# Fitting a minibinder to a DUF6265 domain

How can a binder cover greasy side chains without stranding the polar groups between them? This site, on a DUF6265 domain-containing protein from Bacteroidota, mixes aromatic and acidic residues on its strands and is bordered by largely polar loops. Covering it displaces water whose hydrogen bonds need replacing.

The target: MNRFNTFFTLLLIAAATVSCQTPFRHNSALETLAPIEGVWEATGNTIFYEQWKLTPDSGYVGYAYSINNGTDTMFSEKLRIAQVDDSVYYQAIVHRQNQGRRVSFALVEYNKNHWVFENPAHDYPNRITYRIDENNRLYTRVENMEGKKVIEFSFRKINQ

The starting design, a helical minibinder of 90 residues: MGEEFEKAISELIEALKRMIAESSNDIFRRQAGIALQLVYFIKNAGDDKEKKLEILEHAYEFVDFSQDIFGEPFEDLFDYLDELEEKINQ

Predicted complex (target, then binder):
Amino acid sequence: MNRFNTFFTLLLIAAATVSCQTPFRHNSALETLAPIEGVWEATGNTIFYEQWKLTPDSGYVGYAYSINNGTDTMFSEKLRIAQVDDSVYYQAIVHRQNQGRRVSFALVEYNKNHWVFENPAHDYPNRITYRIDENNRLYTRVENMEGKKVIEFSFRKINQ
Amino acid sequence: MGEEFEKAISELIEALKRMIAESSNDIFRRQAGIALQLVYFIKNAGDDKEKKLEILEHAYEFVDFSQDIFGEPFEDLFDYLDELEEKINQ
Repeated sequence: MNRFNTFFTLLLIAAATVSCQTPFRHNSALETLAPIEGVWEATGNTIFYEQWKLTPDSGYVGYAYSINNGTDTMFSEKLRIAQVDDSVYYQAIVHRQNQGRRVSFALVEYNKNHWVFENPAHDYPNRITYRIDENNRLYTRVENMEGKKVIEFSFRKINQ
Repeated sequence: MGEEFEKAISELIEALKRMIAESSNDIFRRQAGIALQLVYFIKNAGDDKEKKLEILEHAYEFVDFSQDIFGEPFEDLFDYLDELEEKINQ
């Protein structure tokens, strides 16, 4: 009797089962994003904010917004950066008629102060870039896949 | 400012609100929201005509930039801005 063949067969079945249920590993790109946490005020002639907060799952929840007269929101957008399966995604959530719609952009390039998110299938934008310089200035850029139709914002971090 | 100014600026505000409500594109909504804020800055400048015109020039530049990306309905806003300018100068 060939015990090795029987054991190998059982291991293959067990391995396939374990592989289907294996939890995804934490993507360390999430920790590189820590500098985005805080309240960021756009520079220029408008009152526009991005706010980011670390969540317990090591992701981030964000808000992009402006207000008029201190009480009325002119627009607001809920944002998220989170791991889904093996990848990190930037997500824009637009609420319409009590429904959330989500557009996701995969993190395709990053380092300690620069992050590029892409969705080639989206109409516009296709690429979103966040960069923080040594003076704690945040720069954001959106564009199409050709690197055109560029919109850029710059922000300073406001004290708490 | 007069009754015609209030009508002109109210029509522009409503056009921008409609643009925001009807779009599912977050960048489009952001640009429309910033334009709406600039229009509220014009409204909130009180009777300071020179301040209103200064802010309006920024609004023209911003709308021109946004229509280069999105086309209509940002392009349609120029008629509203032209009317507003006329009423500010009256």

Every structure here is computed, and each effect reflects a model's judgment of the interface rather than a measurement. Edits always change the binder, and each candidate is compared with the template, the best design so far.

## 1. Tyr40Asn

What happens when an aromatic ring on helix 2 becomes a small amide? The candidate ranks far lower, and the starting design remains the template. Tyr40 lies against target Asn68 and Met74, whereas with Asn40 the binder cannot be placed reliably. Asparagine is probably too short and polar to cover the methionine.

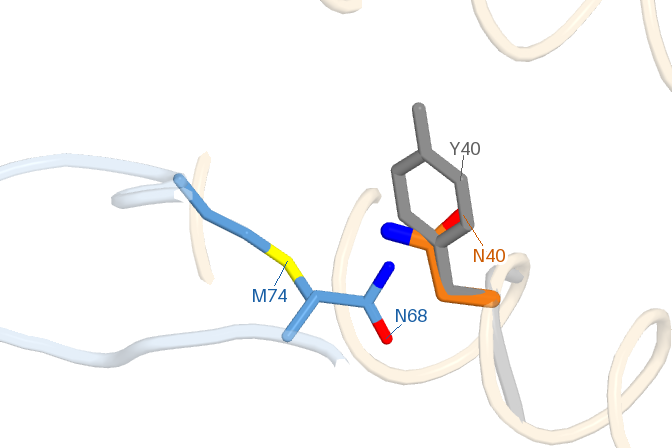
Tyr40Asn overlaid on the earlier pose near target Asn68 and Met74, with the old side chain gray, the new one orange and target residues blue. These views use one predicted model apiece and draw its polar contacts as dashes; only those that persist from model to model count as bonds in the text.

## 2. Asp26Asn

Does it matter whether this helix 2 side chain is an acid or an amide? The edit is predicted to strengthen binding and enters the template. Asp26 touches target Ala92 but sits near another negative charge, target Glu77. Asn26 keeps the alanine contact and settles against the glutamate, suggesting that repulsion is relieved with little change of shape.

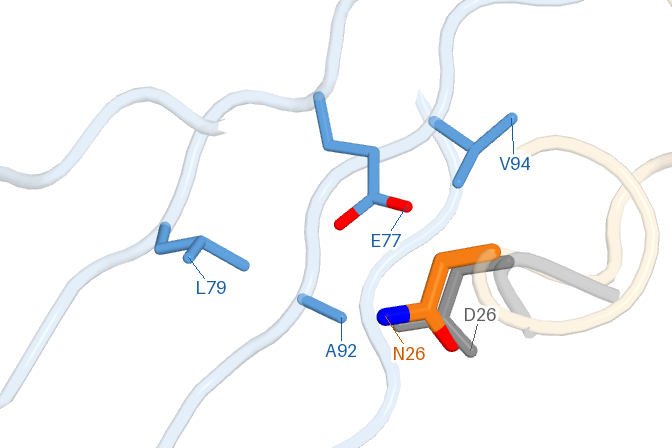
Asp26Asn with target Glu77, Leu79, Ala92 and Val94.

## 3. Gln37Glu

What about the opposite swap, amide to acid, farther along helix 2? This candidate scores far below the template and is dropped. Gln37 hydrogen-bonds to the backbone of target Ile47 and Ile67. Glu37 keeps the first bond and adds one to target Ser66, but loses the second, along with packing against target Thr46. A carboxylate cannot donate hydrogen bonds and is costly to bury, which may explain the fall.

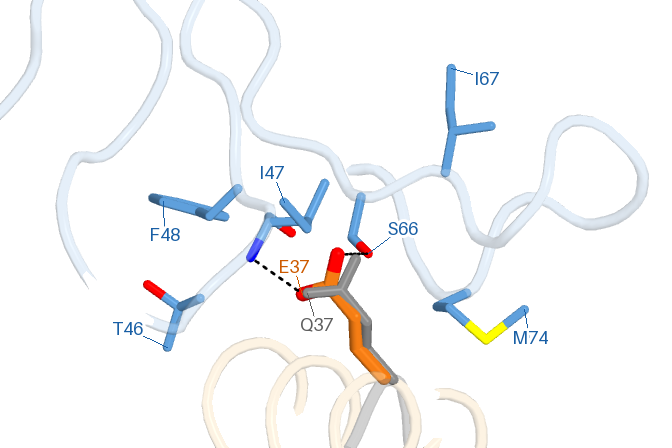
Gln37Glu with target Thr46, Ile47, Ser66 and Ile67.

## 4. Ile20Val + Ile34Gln

Can one isoleucine shrink on helix 1 while another turns polar on helix 2? The pair ranks higher, and both edits are carried forward. Ile20 only grazes target Met74, while Val20 rests against target Phe75. Gln34 gives up the isoleucine's contact with target Phe153 but stays against target Thr46 and now hydrogen-bonds to it. Binder Gln37, Leu38 and Tyr40 also gain contacts. An amide plausibly suits the threonine's hydroxyl, though neither edit can be credited alone.

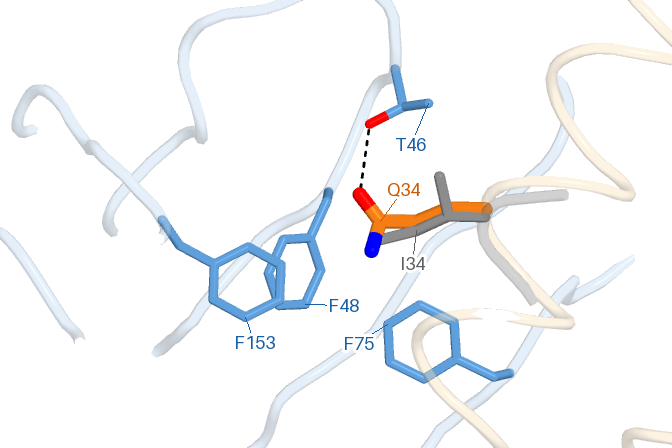
Ile34Gln with target Thr46, Phe48, Phe75 and Phe153.

## 5. Gln37Asn + His58Gln

How does a shorter amide on helix 2 fare alongside a new one on helix 3? The combination is expected to reduce affinity, so the template stands. Asn37 preserves the glutamine's hydrogen bonds to target Ser66 and the Ile47 backbone, but loses its packing against Ile47 and Met74. Gln58 hydrogen-bonds to target Asn45, which His58 simply leans on. Binder Asn26 and Leu38 also shed contacts, so lost packing may outweigh the added polar bonding.

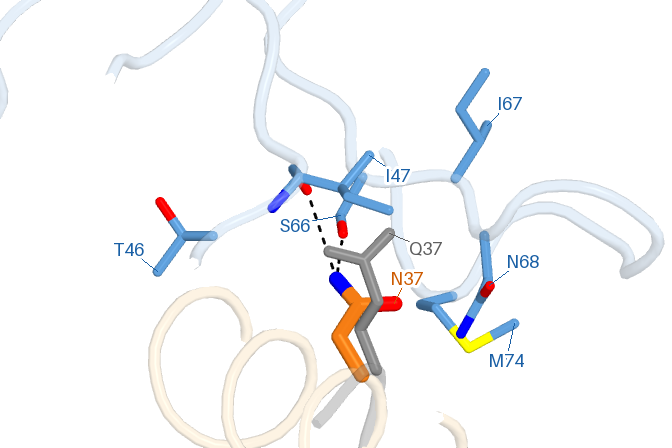
Gln37Asn with target Ile47, Ser66, Ile67 and Met74.

## 6. Arg30Lys + Asn44Leu

Will helix 2 accept a different base and an added leucine? The candidate ranks far worse and is set aside. Arg30 lies against target Phe48, Phe75 and Phe153 and forms salt bridges with target Glu50 and Glu77, whereas Asn44 merely brushes target Asn68. The edited binder has no dependable pose. Suspicion falls on losing arginine's flat guanidinium group, which suits both rings and acids, but the leucine could contribute.

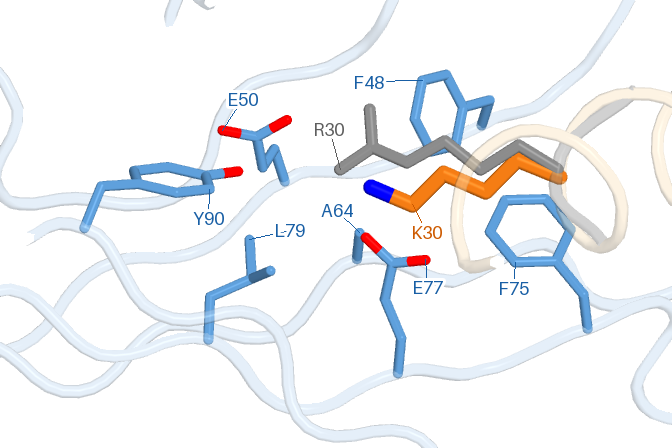
Arg30Lys overlaid on the earlier pose, with target Phe48, Glu50, Phe75 and Glu77.

## 7. Leu12Ile + Gln37Asn + His58Gln

What if the two amide edits return with a conservative swap on helix 1? The result ranks lower than the template, which is kept. Neither Leu12 nor Ile12 touches the target consistently. Asn37 retains target Ser66 and Met74 but loses Ile47, Gln58 hardly reaches target Asn45, and binder Leu38 leaves target Thr46. A looser hold on that target loop is a plausible cause.

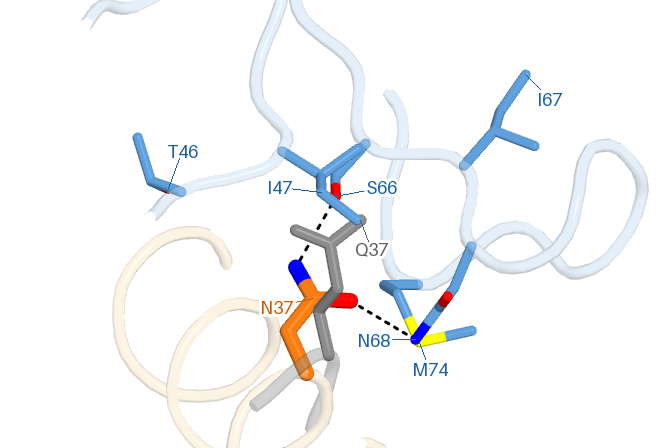
Gln37Asn with target Thr46, Ile47, Ser66 and Met74.

## 8. Arg29Gly

What does removing this helix 2 side chain do? It is predicted to weaken binding, and Arg29 stays. The arginine only skims target Phe75, Ser76 and Val94, and glycine skims Phe75 alone. Such faint contacts explain little, but binder Gln37 also loses target Ser66 and Met74. Flexible glycine may unsettle the helix.

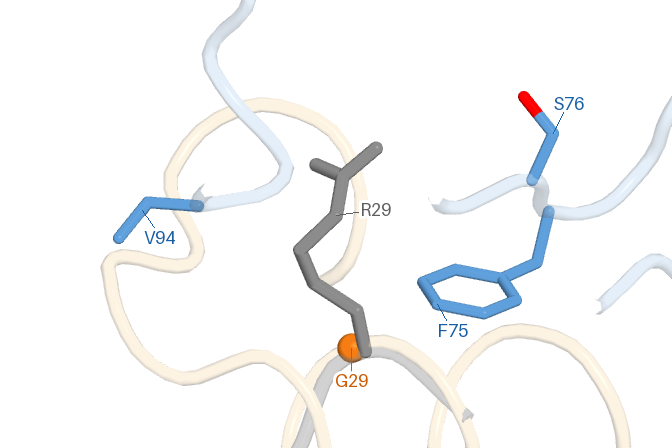
Arg29Gly with target Phe75, Ser76 and Val94.

## 9. Asn26Arg + Arg30Lys + Gln37Glu

Can the charges along helix 2 be rearranged? This candidate scores below the template and goes no further. Asn26 hydrogen-bonds to target Glu77, whereas Arg26 forms salt bridges with both Glu50 and Glu77. Lys30 keeps the three target phenylalanines but bridges only to Glu50. Glu37 trades its bonds to target Ile47 and Ser66 for ones to Asn68 and the Asn69 backbone, while binder Gln34 and Leu38 lose contacts around target Thr46. Arg26 may partly stand in for Arg30, yet the helix seems to shift.

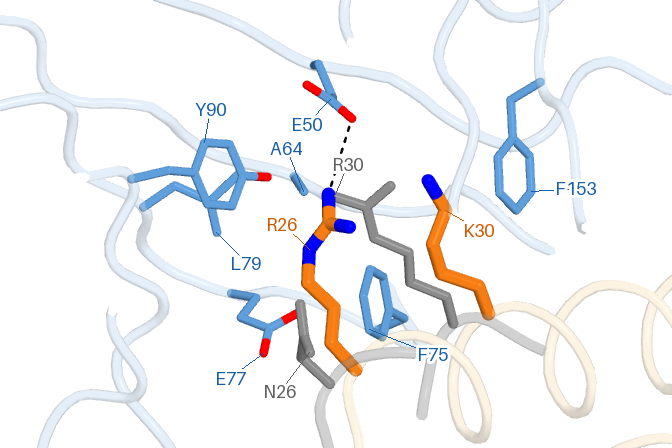
Arg30Lys and Asn26Arg with target Glu50, Phe75, Glu77 and Phe153.

## 10. Glu22Ala + Arg30Phe + Gln34Leu

Do nonpolar replacements on helices 1 and 2 suit this site? They are expected to reduce affinity sharply, and none is kept. In the template, Glu22 makes a backbone hydrogen bond with target Arg96, Arg30 pairs with the two target glutamates, and Gln34 bonds to target Thr46. No convincing complex emerges for the candidate. Phenylalanine might suit the target's rings but would leave its acids unpaired, one possible cause among three edits.

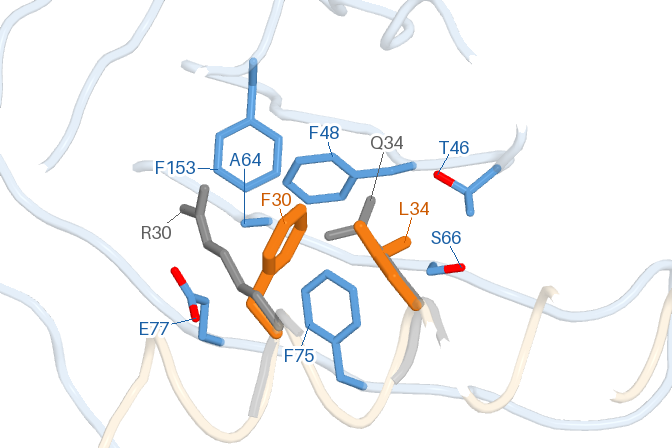
Arg30Phe and Gln34Leu overlaid on the earlier pose, with target Thr46, Phe48, Phe75 and Glu77.

## 11. Arg29Tyr + Phe41Met + Phe70Met

What if helices 2 and 3 gain one ring and lose two? The candidate ranks far lower, leaving the template unchanged. Arg29 makes only glancing contacts, but Phe41 covers target Ile47 and Phe70 meets target Tyr124. Flexible methionines may replace those flat surfaces poorly, although the new pose is too uncertain to assign blame.

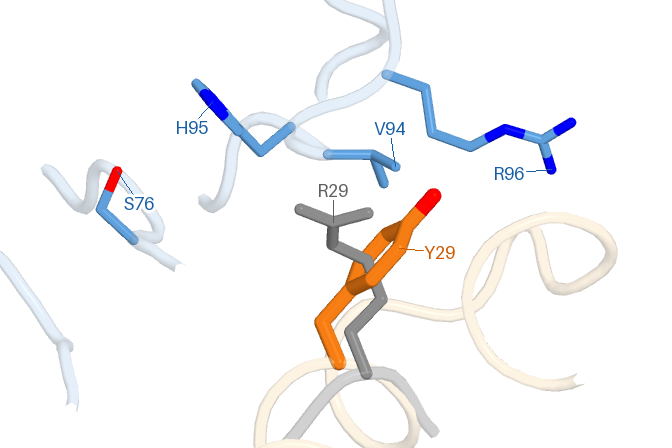
Arg29Tyr with target Ser76, Val94, His95 and Arg96.

## 12. Lys17Arg + Ile27Ser

How do a swap of bases on helix 1 and a small hydroxyl on helix 2 fare? Together they score far below the template and are discarded. Lys17 has no lasting target contact, while Ile27 nestles against target Tyr124, Pro125 and Val142. The candidate finds no reliable position, most likely because serine leaves this hydrophobic patch unfilled.

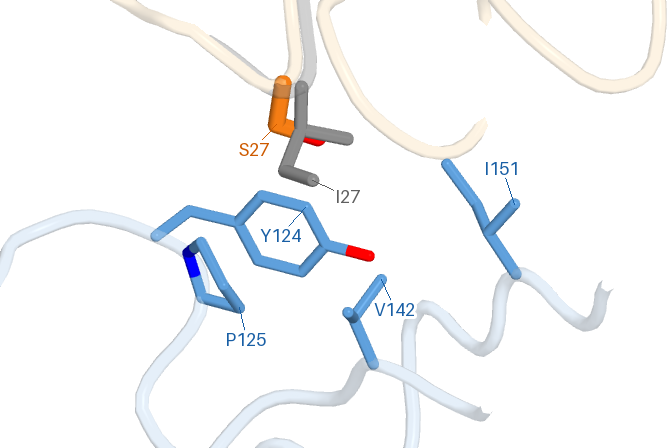
Ile27Ser overlaid on the earlier pose, with target Tyr124, Pro125, Val142 and Ile151.

## 13. Ile27Leu + Gln37Asn + Asp68Pro

Can two conservative edits on helix 2 accompany a proline on helix 3? This set is predicted to weaken binding greatly, and the template holds. It alters the branching at the target Tyr124 patch, shortens the amide beside target Ile47, and replaces binder Asp68, which lightly touches target Lys149. The resulting pose is unreliable. Proline may distort the helix, so leucine's own effect is unknown.

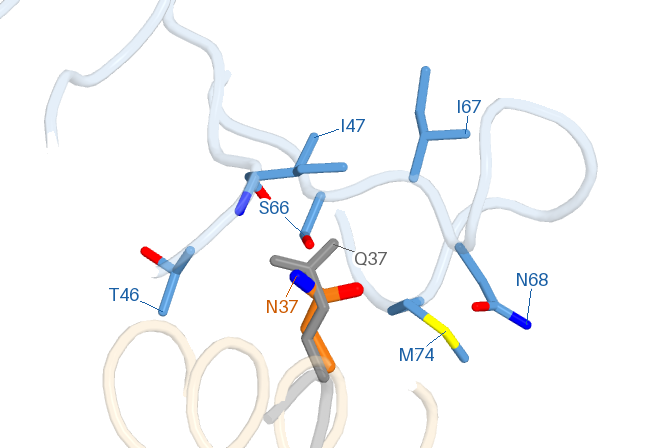
Gln37Asn with target Ile47, Ser66, Ile67 and Asn68.

## 14. Glu22Gln + Gln37Leu + Leu38His

What if neighbors on helix 2 trade polarity while helix 1 loses a charge? The candidate ranks much worse and is not retained. Leu37 still lies against target Ile47 and Met74, but makes neither of the glutamine's hydrogen bonds. His38 scarcely meets target Asn45, whereas Leu38 covers both Asn45 and Thr46. Gln22 loses the backbone bond to target Arg96. Any of these losses could matter.

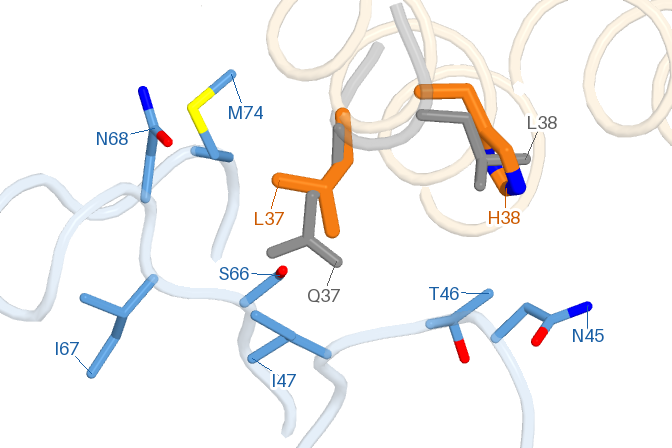
Gln37Leu and Leu38His with target Asn45, Thr46, Ile47 and Met74.

## 15. Gln37Asn

What does the shorter amide on helix 2 do by itself? It ranks lower, so the template keeps glutamine. Asn37 still touches target Met74 but bonds to target Asn68 instead of Ile47 and Ser66. Binder Gln34 and Leu38 both lose packing against target Thr46. In this setting, one methylene less apparently changes how the helix sits.

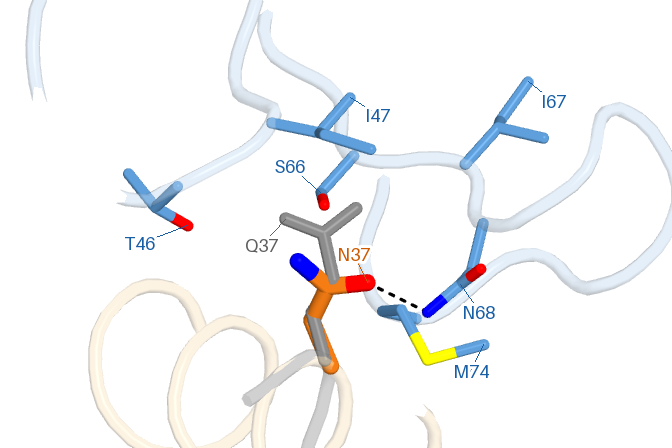
Gln37Asn with target Thr46, Ile47, Ser66 and Asn68.

## 16. Gln37Asn + Phe62Ile + Phe65Leu

And if that amide comes with two smaller hydrophobic residues on helix 3? The trio is expected to enhance affinity and becomes the template. Of the glutamine's contacts, Asn37 keeps only the bond to the target Ile47 backbone. Ile62 grazes target Thr46, where Phe62 has no stable contact, and Leu65 meets target Ile151 as Phe65 does. Binder His58 gains a hydrogen bond to target Asn45. Since Asn37 alone ranks lower, one or both helix 3 edits must make the difference, perhaps by reseating the helices. The contacts alone do not settle why.

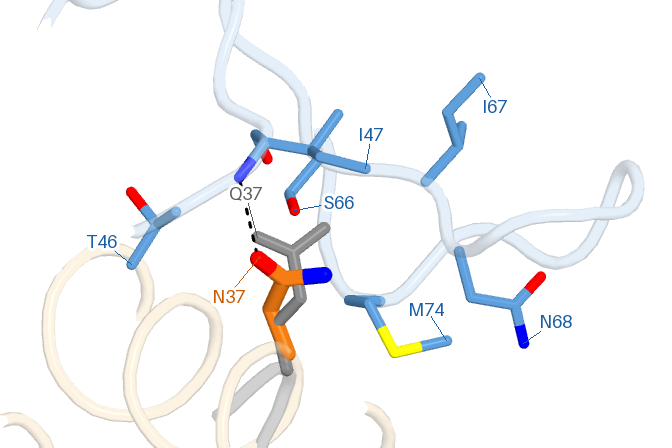
Gln37Asn with target Thr46, Ile47, Ser66 and Met74.

## What this target wants from a binder

The best design is candidate 16: MGEEFEKAISELIEALKRMVAESSNNIFRRQAGQALNLVYFIKNAGDDKEKKLEILEHAYEIVDLSQDIFGEPFEDLFDYLDELEEKINQ

It carries Ile20Val + Asp26Asn + Ile34Gln + Gln37Asn + Phe62Ile + Phe65Leu, ranks far above the start, and has a confidently predicted interface.

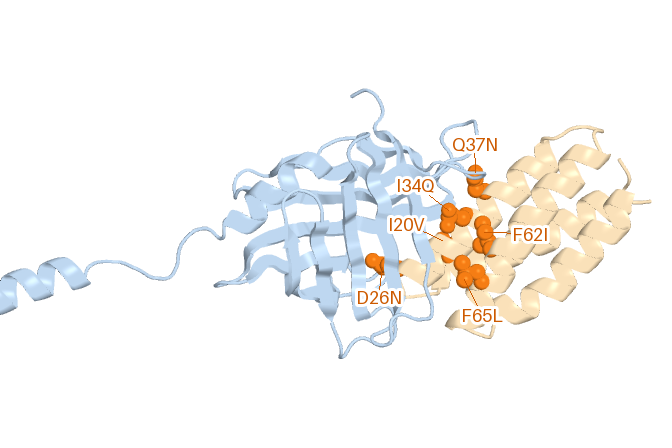
The final complex, with the target pale blue, the binder pale orange and side chains that differ from the start as orange spheres.

Helix 2 carries most of the interface. The predictions favor arginine at binder position 30, among the target's phenylalanines and glutamates, with a neutral amide at 26 beside target Glu77. They favor amides at 34 and 37 for target Thr46 and the Ile47 backbone. Position 37 depends on context, with asparagine coming out ahead only alongside Ile62 and Leu65.

Around these polar contacts, the favored designs keep hydrophobic cover: binder Ile27 and Phe70 at target Tyr124, Leu38 at Thr46, Tyr40 at Met74, Phe41 at Ile47 and Leu65 at Ile151. Of these, only Tyr40 is tested alone.

The predictions discourage acids at binder positions 26 and 37, glycine at 29 and a small polar residue at 40. Less certainly, because other edits come with them, they also discourage serine at 27, leucine at 37 and replacing Arg30.